Acidic Loops and Aromatic Packing at the Binding Site of a RelE/ParE Family Toxin

The target was a type II toxin-antitoxin system toxin of the RelE/ParE family, from Chloroflexota. Its binding site poses a split chemical problem. One part is a strand surface crowded with arginine and lysine, which calls for negative charge; beside it lies a patch built around a proline and a tyrosine, which calls for close nonpolar and aromatic packing. A binder must satisfy both at once. No laboratory measurement of affinity supports the outcomes below: they, like the structures, are computed predictions.

Target sequence: MRYRLSYTEEARRAIPDLPGNYRQRIRHEIAALANNPRPAHAERLRETPGCSNPPDRYKITLDRWRLIYRVIEDEQTVRIIRIRIKHGPEAYEGLED

The starting design was a 75-residue minibinder.

Starting binder sequence: SELARLGRELDRLIPMFAVQVGPGKAEAVEIVRQAVKKSQEVESRKKIIRALRHFLRNPEDDPEDLAAYMRSFIQ

In its modelled complex, the binder's loop from N58 to D62 faced the basic surface. E60 formed salt bridges with target R82 and R84, D62 paired with target R66 and K86, and D61 hydrogen-bonded to target H87. At the start of helix 4, D65 formed another salt bridge with K86. The helices supplied the packing: A51, H54, L66 and Y69 lay against target Y92, and A68 against target P89. At the far edge, R50 formed a salt bridge with target D97. Each mutant below was compared with the best design so far, which at first was this one.

(1) The first mutant carried N58L, in the loop after helix 3. It was predicted to destabilize the complex severely, and the starting design was retained. N58 had packed on target H87; with leucine, the model gave no reliable placement from which to read new contacts. Leucine cannot hydrogen-bond through its side chain, so the loss of polarity beside a histidine may have been harmful.

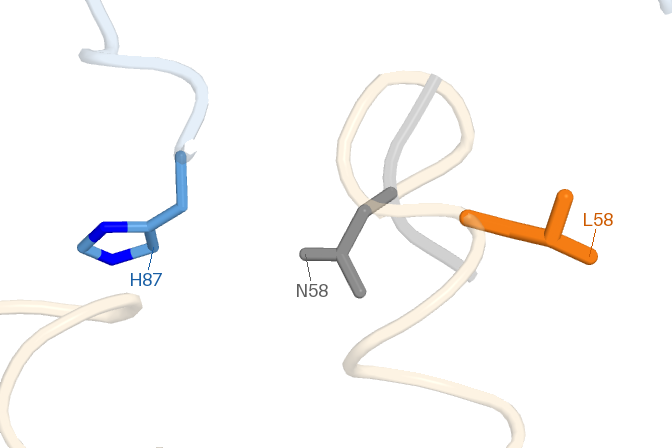
N58L in close-up, with the old side chain in gray, the new one in orange and target residue H87 in blue. Each close-up shows one of several predicted models, with close polar atoms joined by dashes; the text follows the consensus of the predictions, so the two can differ.

(2) The second mutant combined A51L and R53K on helix 3 with L66I on helix 4. Predicted binding was greatly reduced, and the starting design stayed in place. A51 and L66 had both packed on target Y92, whereas R53 had no steady target contact. The new interface could not be modelled with confidence. Leucine is bulkier than alanine and may have crowded the tyrosine, but the three substitutions were not separated.

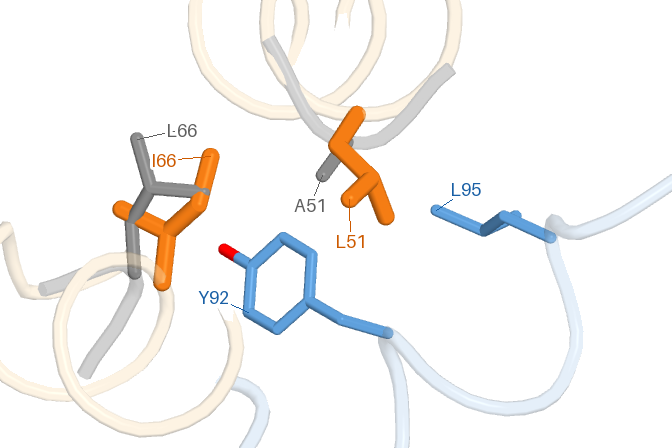
A51L and L66I in close-up, with target residues Y92 and L95.

(3) D62W replaced a loop aspartate with tryptophan. The mutant was predicted to destabilize the complex by a large margin and was not carried forward. D62 had formed salt bridges with target R66 and K86, and no dependable set of contacts replaced them. Tryptophan is large and uncharged, so it could not have balanced those two positive side chains.

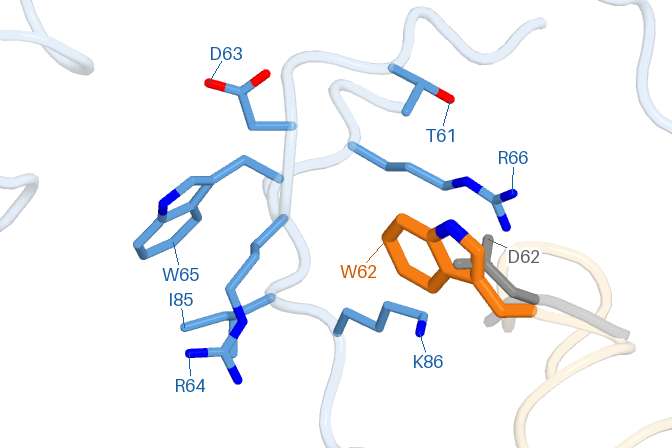
D62W in close-up, with target residues T61, D63, R64, W65, R66, I85 and K86.

(4) Q34R on helix 2, N58H in the loop and L66F on helix 4 were introduced together. Predicted binding was essentially unchanged, so the starting design remained the reference. H58 still packed on target H87, and F66 still packed on target Y92; residue 34 had no steady target contact before or after. D61 gained a hydrogen bond to Y92, while E60 lost its packing on target I68. The main contacts at the substituted positions were thus preserved, in keeping with the small net effect.

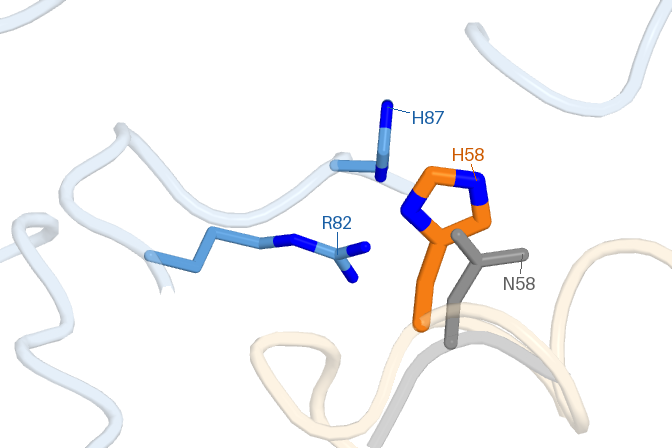
N58H in close-up, with target residues R82 and H87.

(5) A51F placed an aromatic ring on helix 3 where alanine had packed on target Y92. The complex was predicted to be strongly destabilized, and the starting design was kept. Although phenylalanine can pack well on tyrosine in general, the model found no trustworthy arrangement here. The likeliest reason is size: the helix may sit too close to the target at this point for a large side chain.

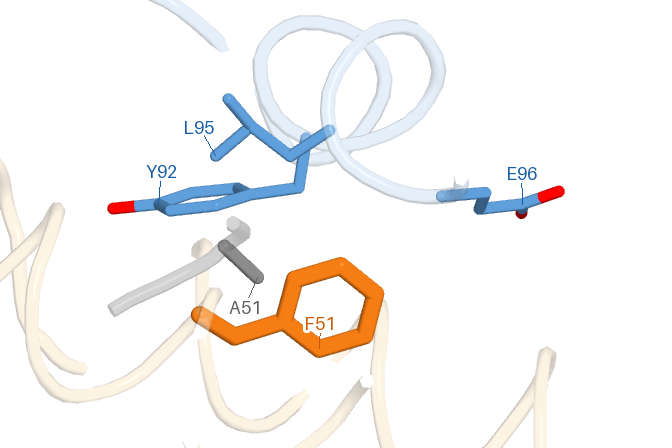
A51F in close-up, with target residues Y92, L95 and E96.

(6) D62H put histidine at the loop position that had paired with target R66 and K86. Predicted binding was reduced severely, leaving the best design so far as it was. The contacts of H62 could not be assigned with confidence. Histidine is neutral or positively charged, never negative, and so was poorly matched to two basic partners.

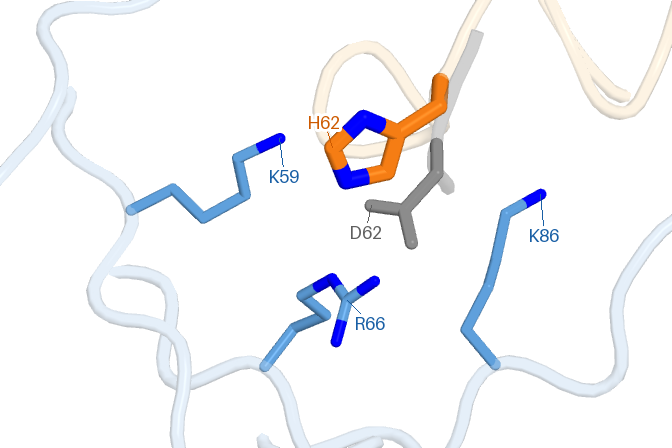
D62H in close-up, with target residues K59, R66 and K86.

(7) This mutant joined V21I on helix 1, H54I on helix 3 and E60I in the loop. It was predicted to destabilize the complex to a large degree, and the starting design was retained. V21 had made only marginal contact with target R46, while H54 had packed on target Y92 and L95. E60 had formed salt bridges with R82 and R84, and isoleucine has no charge with which to replace them. That loss may have weighed heavily, though the combined mutant cannot prove it.

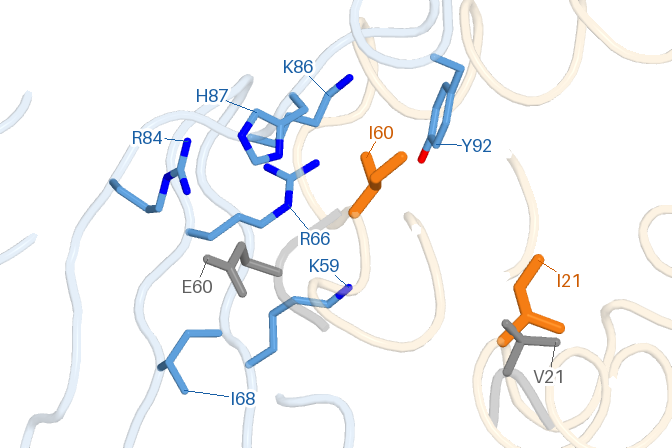
E60I and V21I in close-up, the variant laid onto the earlier design's pose, with target residues K59, R66, I68, R84, K86, H87 and Y92.

(8) K25Y, A51M and D62N were combined. A large reduction in binding was predicted, and none of the three was carried forward. K25 had lacked a steady target contact, A51 had packed on target Y92, and D62 had paired with target R66 and K86. No reliable new interface emerged. Both a bulkier residue 51 and an uncharged residue 62 are plausible causes, but this mutant could not tell them apart.

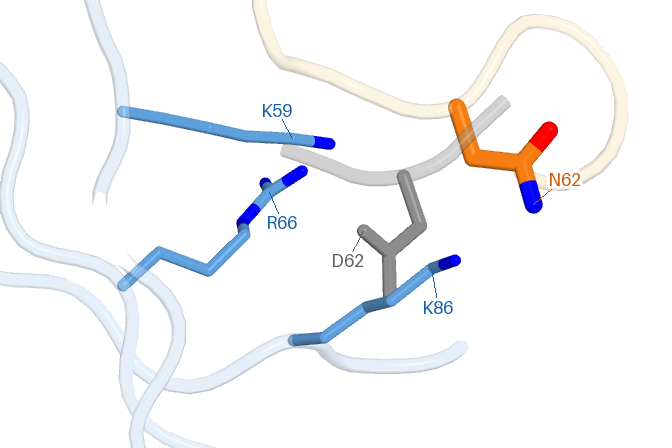
D62N in close-up, from the mutant that also carried K25Y and A51M, with target residues K59, R66 and K86.

(9) D62N was then examined alone. The complex was again predicted to be greatly destabilized, so the starting design stayed the reference. Asparagine is nearly the same size as aspartate and remains polar, but it carries no charge. With the salt bridges to target R66 and K86 no longer possible and no confident model of what replaced them, the result suggests that negative charge mattered more here than shape or polarity.

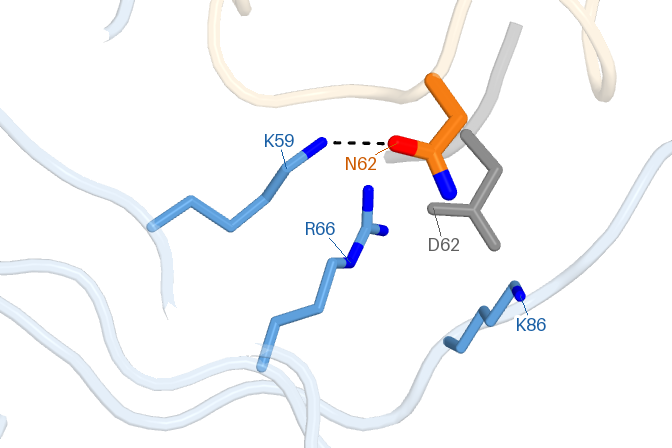
D62N as a single substitution in close-up, with target residues K59, R66 and K86.

(10) L56Y at the end of helix 3 was joined by D61L and D62Q in the loop. Predicted binding fell sharply, and the best design so far did not change. L56 had packed on target T48, D61 had hydrogen-bonded to H87, and D62 had held R66 and K86. The modelled contacts of the mutant were too uncertain to interpret. Removing two negative charges next to a basic surface offers a reasonable explanation, with the share of each substitution unresolved.

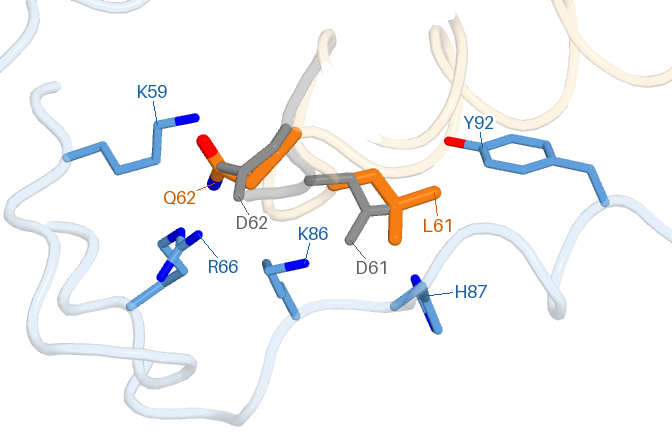
D61L and D62Q in close-up, the variant laid onto the earlier design's pose, with target residues K59, R66, K86, H87 and Y92.

(11) E60R reversed the charge at the loop position facing target R82 and R84. The mutant was predicted to destabilize the complex drastically and was set aside. The glutamate had formed salt bridges with both arginines and had packed on R66, I68 and R84. A positive side chain among these residues would be expected to meet repulsion, and no confident placement was obtained.

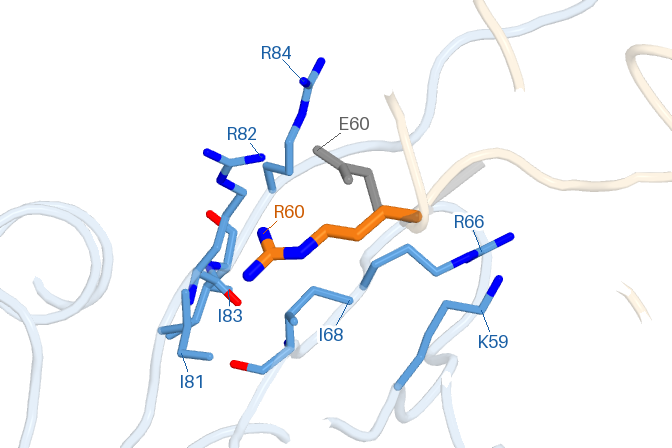
E60R in close-up, the variant laid onto the earlier design's pose, with target residues K59, R66, I68, I81, R82, I83 and R84.

(12) D62S substituted a small, polar, uncharged side chain for aspartate. A severe loss of binding was predicted, and the starting design was kept. Serine could not restore the salt bridges to target R66 and K86, and its own contacts were not resolved. Its lack of charge is the probable reason.

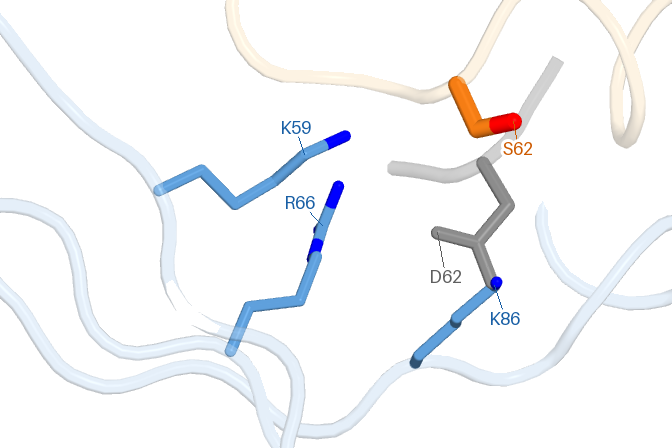
D62S in close-up, with target residues K59, R66 and K86.

(13) D65R reversed the charge near the start of helix 4. The complex was predicted to be destabilized by a wide margin, and the starting design remained in place. D65 had formed a salt bridge with target K86 and packed on G88 and P89. Arginine would be expected to repel the lysine, and the model did not settle on a convincing alternative.

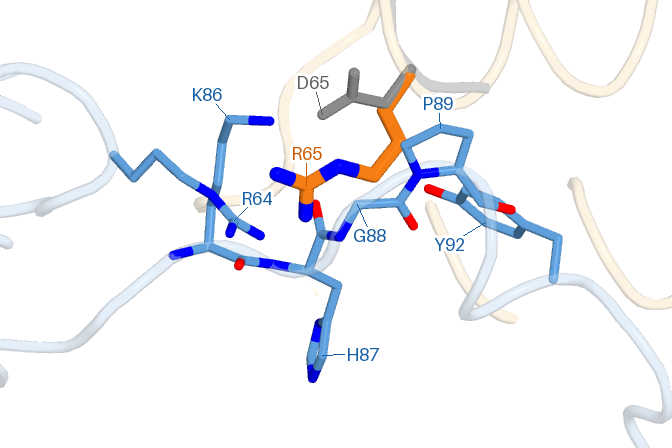
D65R in close-up, the variant laid onto the earlier design's pose, with target residues R64, K86, H87, G88, P89 and Y92.

(14) D62A cut the loop aspartate back to a methyl group. Predicted binding was much reduced, and the substitution was not retained. Alanine adds no bulk, so crowding is an unlikely cause; the missing charge opposite target R66 and K86 is a better one. The new contacts themselves could not be read reliably.

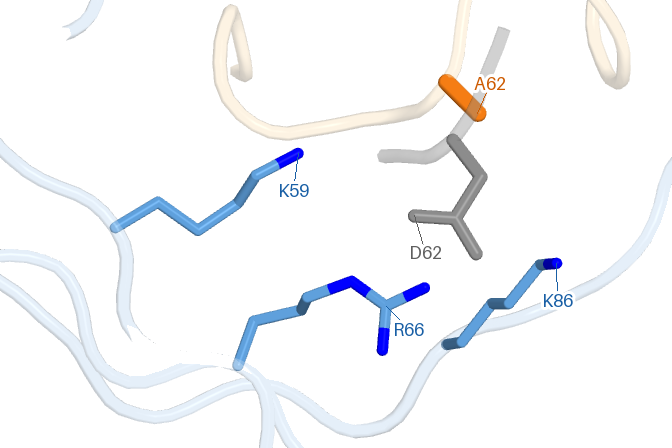
D62A in close-up, with target residues K59, R66 and K86.

(15) E60D shortened the loop acid while keeping its charge. The mutant was predicted to stabilize the complex, a plain improvement, and became the best design so far. D60 formed salt bridges with target R57 and R82, and its backbone hydrogen-bonded to K59 and R84. Elsewhere, K25 gained a salt bridge with target E43, and F55 and D61 gained contacts with Y92, although P59 lost its packing on L45 and D61 lost some contact with H87. Retained negative charge probably allowed this rearrangement.

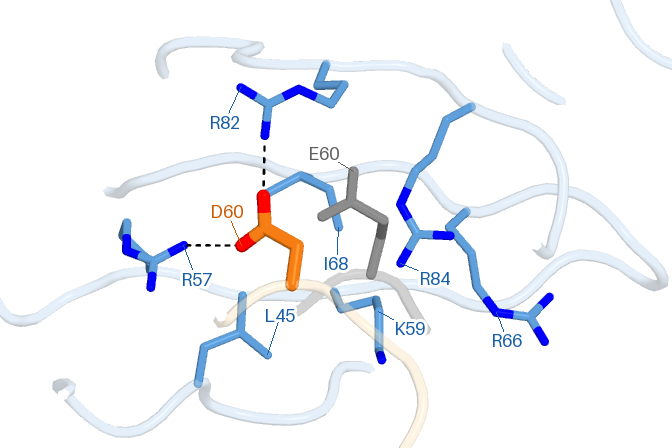
E60D in close-up, with target residues L45, R57, K59, R66, I68, R82 and R84.

(16) D61L was made on the design carrying D60. Predicted binding was greatly reduced, and that design was retained. Here the modelled contacts were readable: L61 still packed on target H87, but the hydrogen bonds of D61 to H87 and Y92 were gone, as was the packing of F55 on Y92. A nonpolar side chain could not replace the aspartate's polar contacts, which probably contributed to the loss.

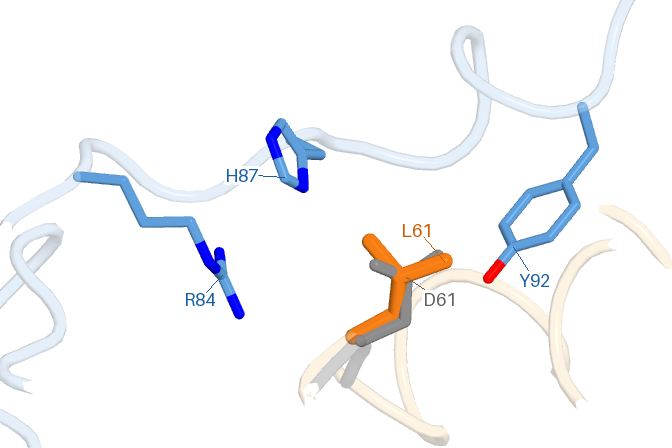
D61L in close-up, with target residues R84, H87 and Y92.

(17) Y69F removed a single hydroxyl group from helix 4. The complex was predicted to be stabilized, again plainly, and the mutant, which kept D60, became the new best. F69 packed on target P89, Y92 and E93 just as Y69 had, while D65 lost its packing on K86. The contacts do not fully explain the gain; a less polar ring may simply have suited this packing surface better.

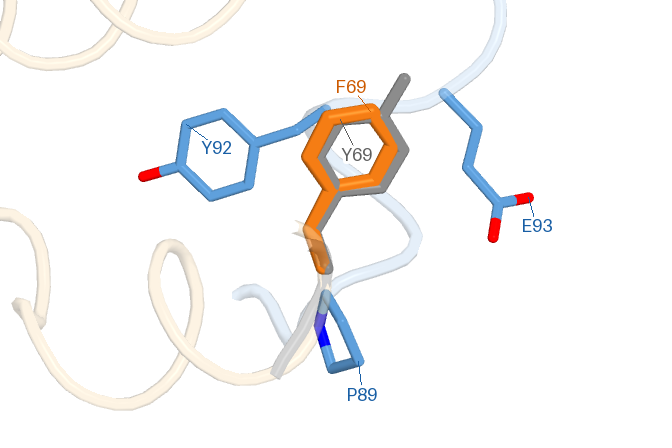
Y69F in close-up, with target residues P89, Y92 and E93.

(18) M16E on helix 1, D60E in the loop and P63V at the start of helix 4 were added to the design carrying F69. Predicted binding was plainly improved, and the mutant replaced its parent as the best design. E60 formed salt bridges with target R57, R82 and R84, one more than D60 had made. F55 and L56 gained backbone hydrogen bonds to R46, whereas D61 lost its hydrogen bond to H87 and D62 its salt bridge with R84. E16 and V63 had no steady target contacts. The longer acid's wider reach may have helped, but the three substitutions were not tested separately.

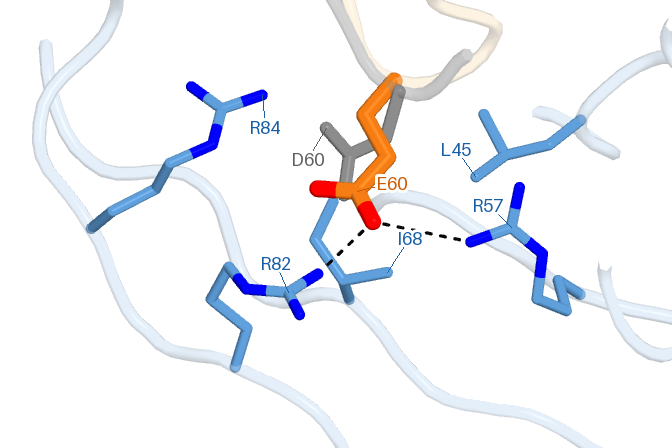
D60E in close-up, with target residues L45, R57, I68, R82 and R84.

This last mutant was the best design overall, and its predicted binding was far better than that of the starting design. With glutamate back at position 60, it differed from the start only by M16E, P63V and Y69F.

Final binder sequence: SELARLGRELDRLIPEFAVQVGPGKAEAVEIVRQAVKKSQEVESRKKIIRALRHFLRNPEDDVEDLAAFMRSFIQ

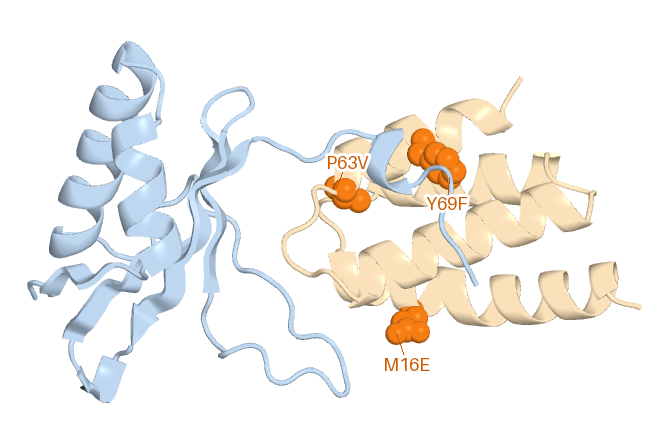
The whole final complex, with the target in pale blue, the binder in pale orange and the side chains that differ from the start as orange spheres.

Taken together, the predictions favor a binder that meets this target's basic strands with an acidic loop. Position 60 needs a negative side chain facing R57, R82 and R84: both aspartate and glutamate served, while arginine failed. Which acid is better remains open, because the return to glutamate came with other substitutions. Position 62 needs aspartate's charge near K59 and R66; every uncharged replacement, and histidine, accompanied a large predicted loss. Position 61 favors a polar acid near Y92 over leucine, and position 65 an acid beside K86 over arginine.

Around Y92 and P89, the predictions favor a close nonpolar fit. Position 51 should stay small, since phenylalanine alone was costly and larger aliphatic side chains appeared only in failed combinations. Position 69 favors phenylalanine over tyrosine. Phenylalanine at 66 and histidine at 58 were tolerated together, but leucine at 58 was not. The salt bridge from R50 to D97 persisted in the final model, though its worth was never tested. Above all, the predictions advise against removing or reversing the loop's negative charges, and against forcing bulk between helix 3 and Y92.